Designing a nanobody against an EthD domain protein

The surface this nanobody covers has two parts: a helical region with a mix of charged and nonpolar side chains, and a neighbouring strand. It belongs to an EthD domain-containing protein from Actinomycetota. All structures and outcomes here come from computation, and no affinity has been measured.

Target sequence: MFKAVVLWERAPDADWYARHTELCKQVPGVTFRAGRILGSPAGKPDREQYAEFEFADRESFDRGMSSMEMGAAVEDGQTQGIPFHVYFVEVA

Starting nanobody: QVQLQESGGGLVQAGGSLRLSCAASGSLSEFSVMGWYRQAPGKQRELLASISSYGVTGYADSVKDRFTISRDNAKNTVYLQINSLKPEDTAVYYCNSIDTDENGLLLLYWGQGTQVTVSS

Numbering is sequential along each chain. Every edit is in the binder, and each design is compared with the working design, the best so far.

In CDR3, Asn103 hydrogen-bonds through its backbone to target His85 and Tyr87. What does N103Q do?

Result: the ranking is about level, and the starting design stays. Glutamine keeps both bonds, probably because they do not involve its side chain.

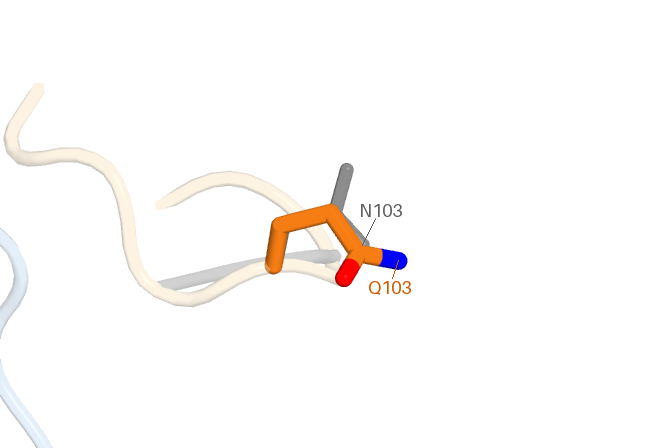
N103Q, with no target residue near enough to draw; close-ups show old side chains in gray, new ones in orange and target residues in blue. Here and below, any dashes link polar atoms that lie close in one sampled model; some don't hold up in repeat predictions, and the text doesn't count them.

Next door, Gly104 shares a backbone hydrogen bond with target Val86. How does G104L fare?

Result: a large predicted loss, with no reliable docking. Glycine fits tight spaces and unusual backbone angles, and this loop may need that freedom.

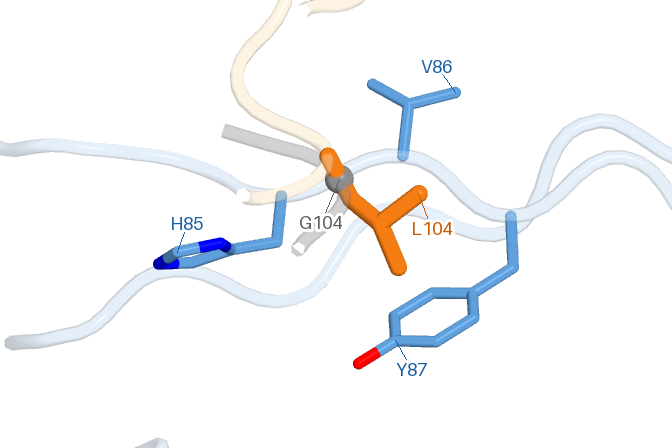
G104L beside target His85, Val86 and Tyr87.

Thr57 in CDR2 grazes target Ser66. What follows from T57V?

Result: the edit is predicted to be harmless, but is not kept. Valine is just as peripheral, so the hydroxyl seems to matter little.

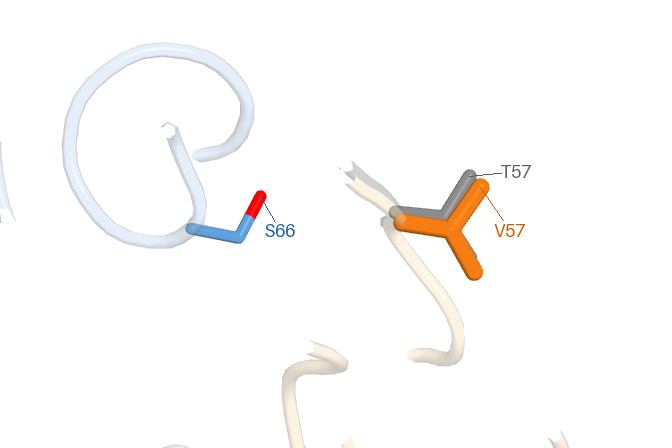
T57V near target Ser66.

Ser52 in CDR2 also brushes target Ser66, while Ile98 in CDR3 rests on target Val74. What about S52M with I98L?

Result: the modelled interface deteriorates. Met52 reaches target Met65, Leu98 still meets Val74, and binder Tyr54 gains a hydrogen bond to target Asp62, but binder Leu106 leaves target Gln78. Neither edit can be blamed individually.

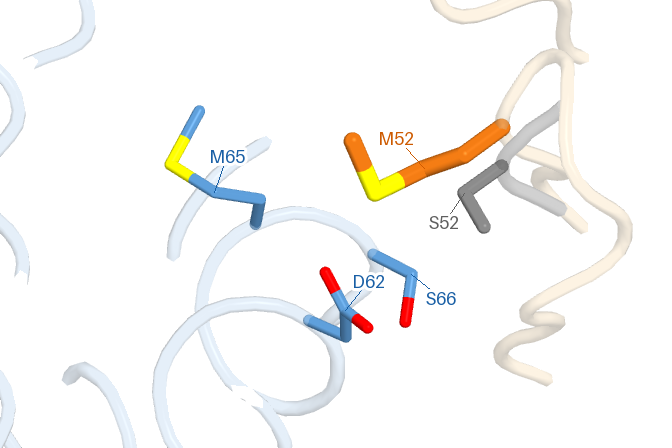
S52M with target Asp62, Met65 and Ser66.

Thr100 in CDR3 lightly touches target Val86, the backbone partner of Gly104. Where do T100F and G104V take us?

Result: the design ranks far lower and has no dependable placement on the target. Losing glycine could be enough, though the phenylalanine may contribute.

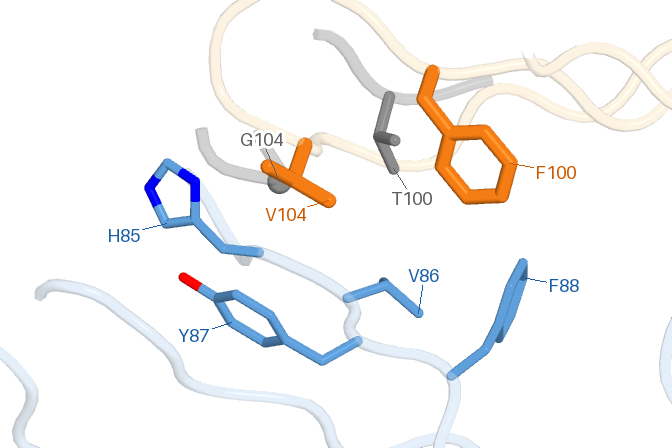
T100F and G104V along target His85, Val86, Tyr87 and Phe88.

Leu105 lies against target Pro83 and His85, and its backbone bonds to His85. What happens with L105H?

Result: a predicted loss. Histidine still leans on His85 but gives up Pro83 and the bond, and other CDR3 contacts go as CDR1 and CDR2 gain some. A flat ring may seat the loop less well than leucine.

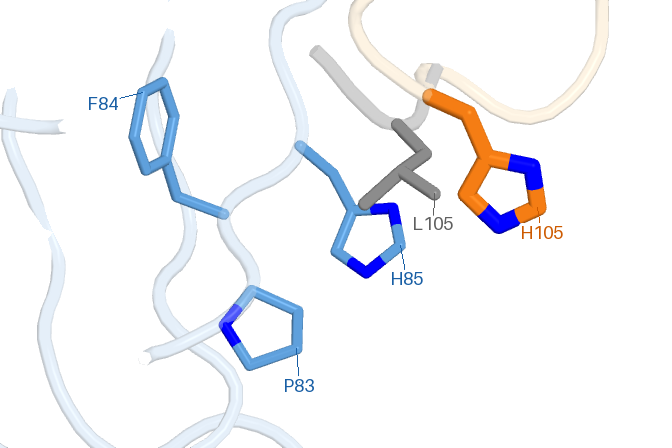
L105H beside target Pro83, Phe84 and His85.

Phe31 in CDR1 sits against target Phe88, and Tyr54 in CDR2 skims target Arg58. How do F31D and Y54S compare?

Result: binding is predicted to be much weaker. Ser54 hydrogen-bonds to target Asp62, but binder Leu106 loses target Val86. Asp31 puts a charge against Phe88, a plausible cost that this pair cannot isolate.

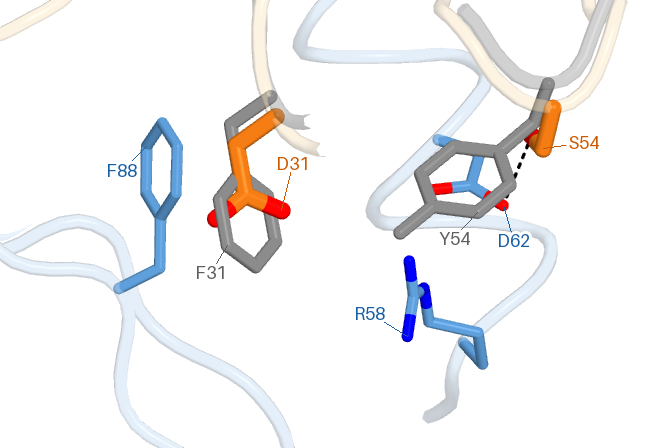
F31D and Y54S with target Arg58, Asp62 and Phe88.

Tyr54 has only that light contact, whereas Val56 rests on target Asp62 and Arg63 and bonds through its backbone to target Ser66. What do Y54R and V56T bring?

Result: the modelled interface improves, and this becomes the working design. Arg54 forms a salt bridge with Asp62 and lies against target Arg58 despite their like charges. Thr56 keeps the Asp62 contact and Ser66 bond, while binder Leu106 loses target Gln78. The salt bridge is an appealing explanation, but the edits share the credit.

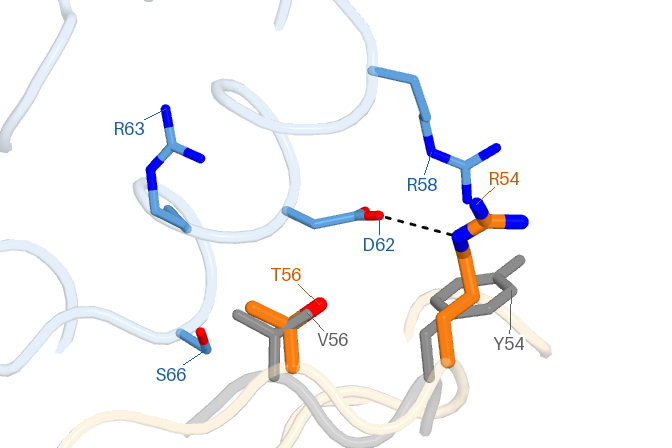
Y54R and V56T among target Arg58, Asp62, Arg63 and Ser66.

Gly104 still bonds to target Val86. What does G104L do in this new setting?

Result: again, a large predicted loss. Leucine keeps the bond and presses on target Tyr87, while binder Asn103 loses its bond to Tyr87. The added side chain seems to disturb its neighbour.

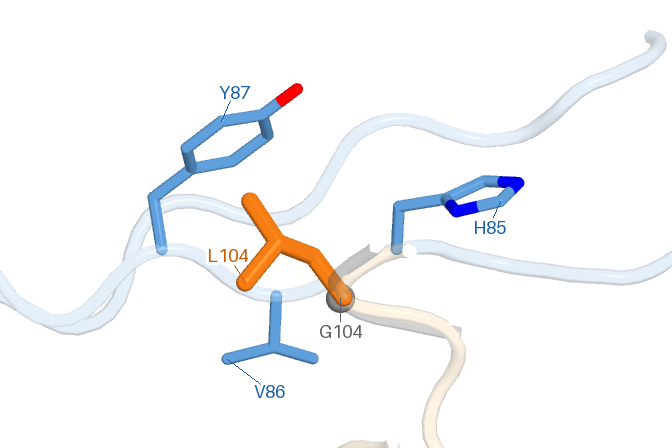
G104L with target His85, Val86 and Tyr87.

Ser50 in CDR2 hydrogen-bonds to the backbone of target Ser66. Suppose S50T accompanies G104V, at the glycine facing Val86?

Result: this design ranks much lower. Both positions keep their bonds, and Val104 meets target Tyr87, but binder Asn103 loses both of its bonds and Leu105 leaves target Pro83. These CDR3 losses suggest position 104, without clearing Thr50.

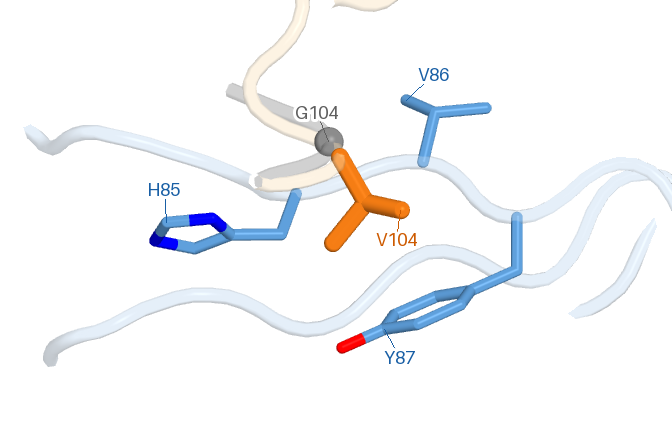
G104V against target His85, Val86 and Tyr87.

Val33 in CDR1 just reaches target Met65 and Ser66. What comes of V33A with G104R, at Val86's backbone partner?

Result: the modelled interface deteriorates sharply, and no trustworthy arrangement emerges. This fits a need for glycine at 104, leaving alanine's effect unknown.

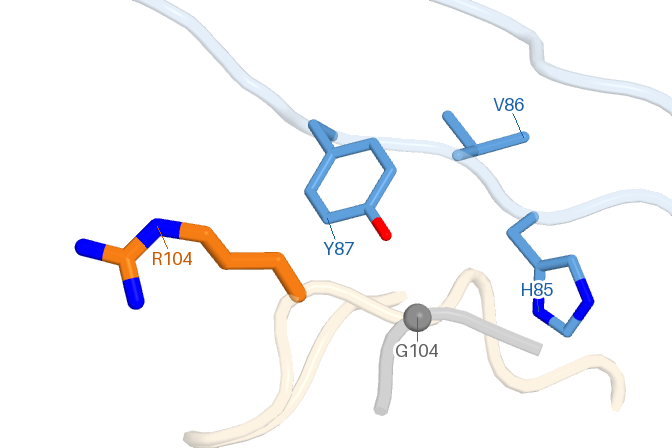
G104R near target His85, Val86 and Tyr87.

Return to Phe31, lying on target Phe88. What is the effect of F31H alone?

Result: it is predicted to be harmful. Histidine holds the contact, and binder Leu106 even regains target Gln78. As with aspartate, a more polar residue probably makes a poorer partner for Phe88.

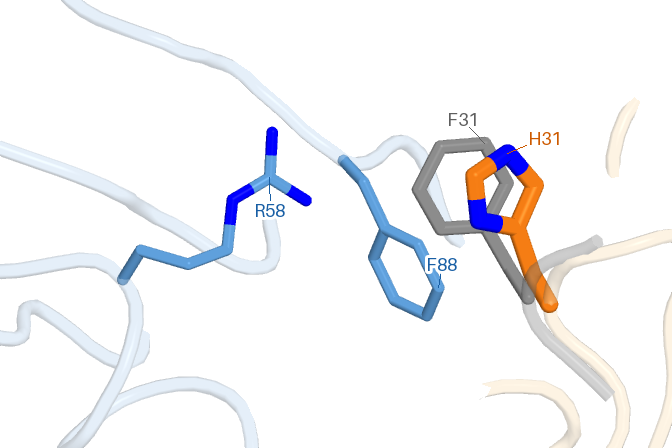
F31H with target Arg58 and Phe88.

Binder Gly58 in CDR2 grazes target Ser66 and Met68. Leu106 covers target Phe84 and Val86, with a backbone bond to Phe84. How do G58F and L106A fare?

Result: the pair is predicted to bind more weakly. Phe58 settles on Met68, and Ala106 keeps Phe84 and gains a backbone bond to target Gln78, but cannot reach Val86. Binder Thr56 also loses its Ser66 bond, so either edit could be responsible.

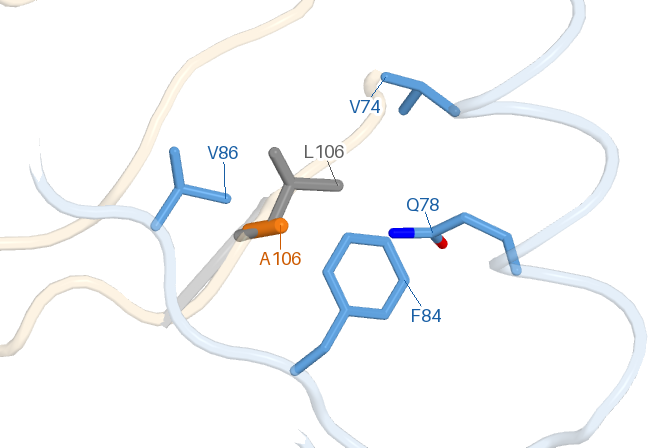
L106A among target Val74, Gln78, Phe84 and Val86.

Consider Leu105 again, on target Pro83 and His85. What about L105Y?

Result: it ranks lower. Like histidine, tyrosine touches His85 but loses Pro83 and the backbone bond, and binder Leu106 loses its bond to target Phe84. Both rings appear to upset the pairing with the strand.

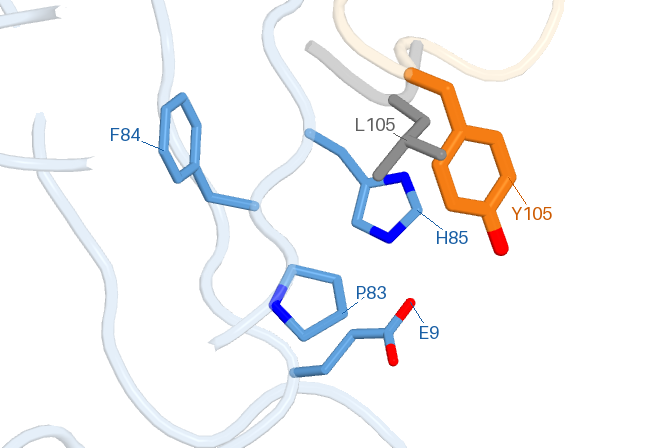
L105Y with target Glu9, Pro83, Phe84 and His85.

Tyr59 in CDR2 makes only glancing contact with target Met68. What follows from Y59V?

Result: the modelled interface deteriorates. Valine touches Met68 just as lightly, and binder Phe31 gains target Phe61, so the contacts offer no explanation.

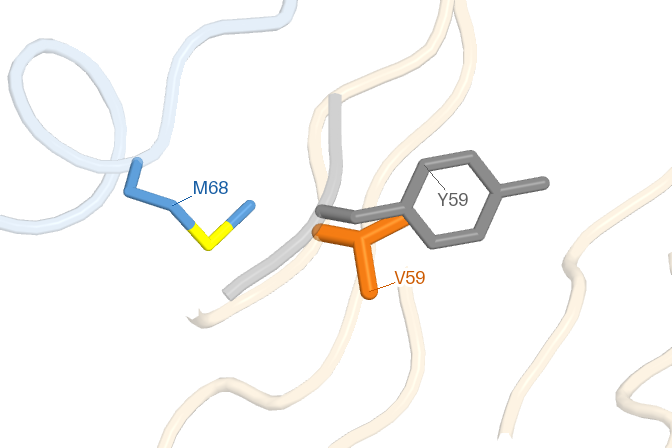
Y59V near target Met68.

At Gly104, with its bond to target Val86, what does G104H do?

Result: a predicted loss, though smaller than leucine's. Histidine keeps the bond and leans on target Tyr87, and binder Asn103 again loses its bond there. Crowding is the likely common cause.

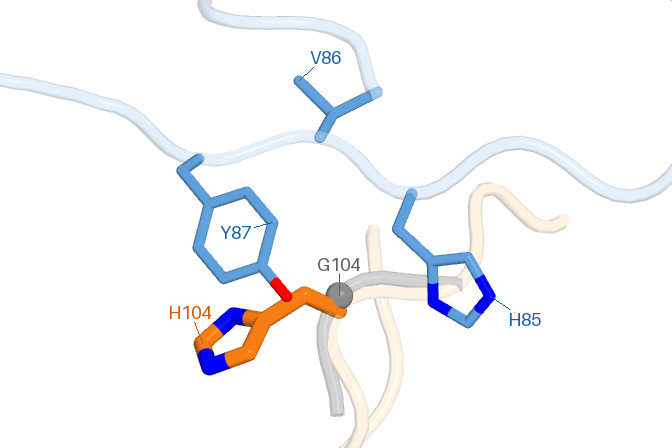
G104H beside target His85, Val86 and Tyr87.

Ser52 has only its faint contact with target Ser66. Where does S52N lead?

Result: a predicted gain, and a new working design. Asparagine hydrogen-bonds to target Asp62, already the partner of binder Arg54. Its amide apparently reaches an acid that serine cannot, and this single edit can take the credit.

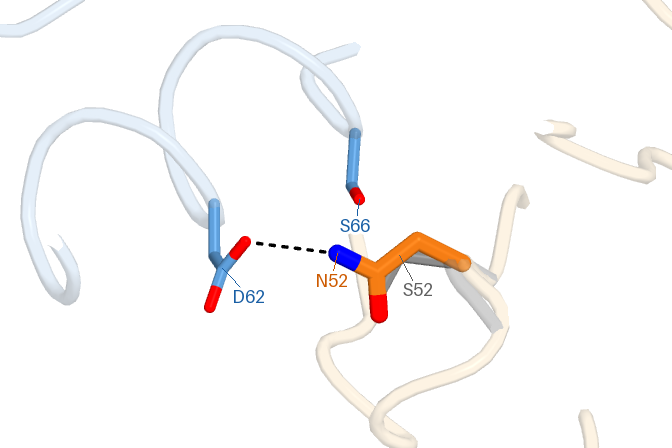
S52N with target Asp62 and Ser66.

Binder Gly58 lies at the fringe of target Ser66 and Met68. What happens with G58D?

Result: the ranking hardly moves, and the working design stands. Aspartate contacts target Ser67 and Met68 and bonds to the Met68 backbone. However, it sits near the like charge of target Glu69, and binder Thr56 loses target Arg63 and Ser66, so the effects may cancel.

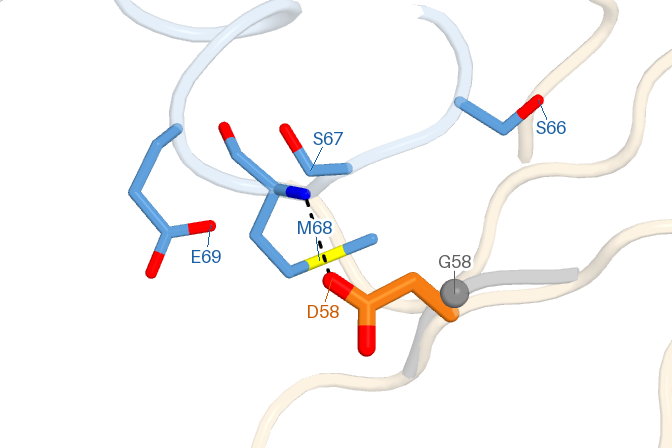
G58D among target Ser66, Ser67, Met68 and Glu69.

The best design overall carries S52N, Y54R and V56T, all in CDR2. It ranks far above the start, with a confidently predicted interface.

Final nanobody: QVQLQESGGGLVQAGGSLRLSCAASGSLSEFSVMGWYRQAPGKQRELLASINSRGTTGYADSVKDRFTISRDNAKNTVYLQINSLKPEDTAVYYCNSIDTDENGLLLLYWGQGTQVTVSS

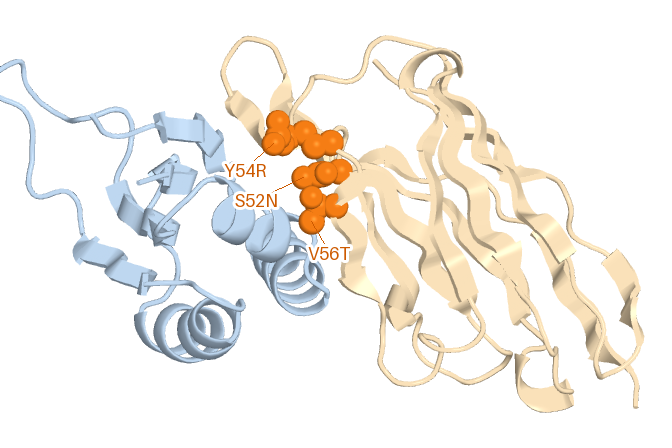
The final complex, with the target pale blue, the binder pale orange and the side chains changed from the start as orange spheres.

What does this target want from a binder? Along its strand, from Phe84 to Tyr87, the predictions favor backbone pairing with binder positions 103 to 106. That means glycine at 104 and leucine at 105, with asparagine or glutamine at 103. Leucine at 106 covers target Phe84 and Val86, and phenylalanine at 31 suits target Phe88.

On the helical side, they favor hydrogen-bond donors around target Asp62: asparagine at 52 and arginine at 54, the latter favored only in combination with threonine at 56. Binder Tyr37, Leu47, Ile98 and Leu108 complete the modelled interface over target Met68, Val74, Glu75 and Gln78.

The predictions argue against bulk at 104, rings at 105, polar replacements at 31 and trading Tyr59 for valine. Extra contacts seem to count for little when they cost backbone hydrogen bonds.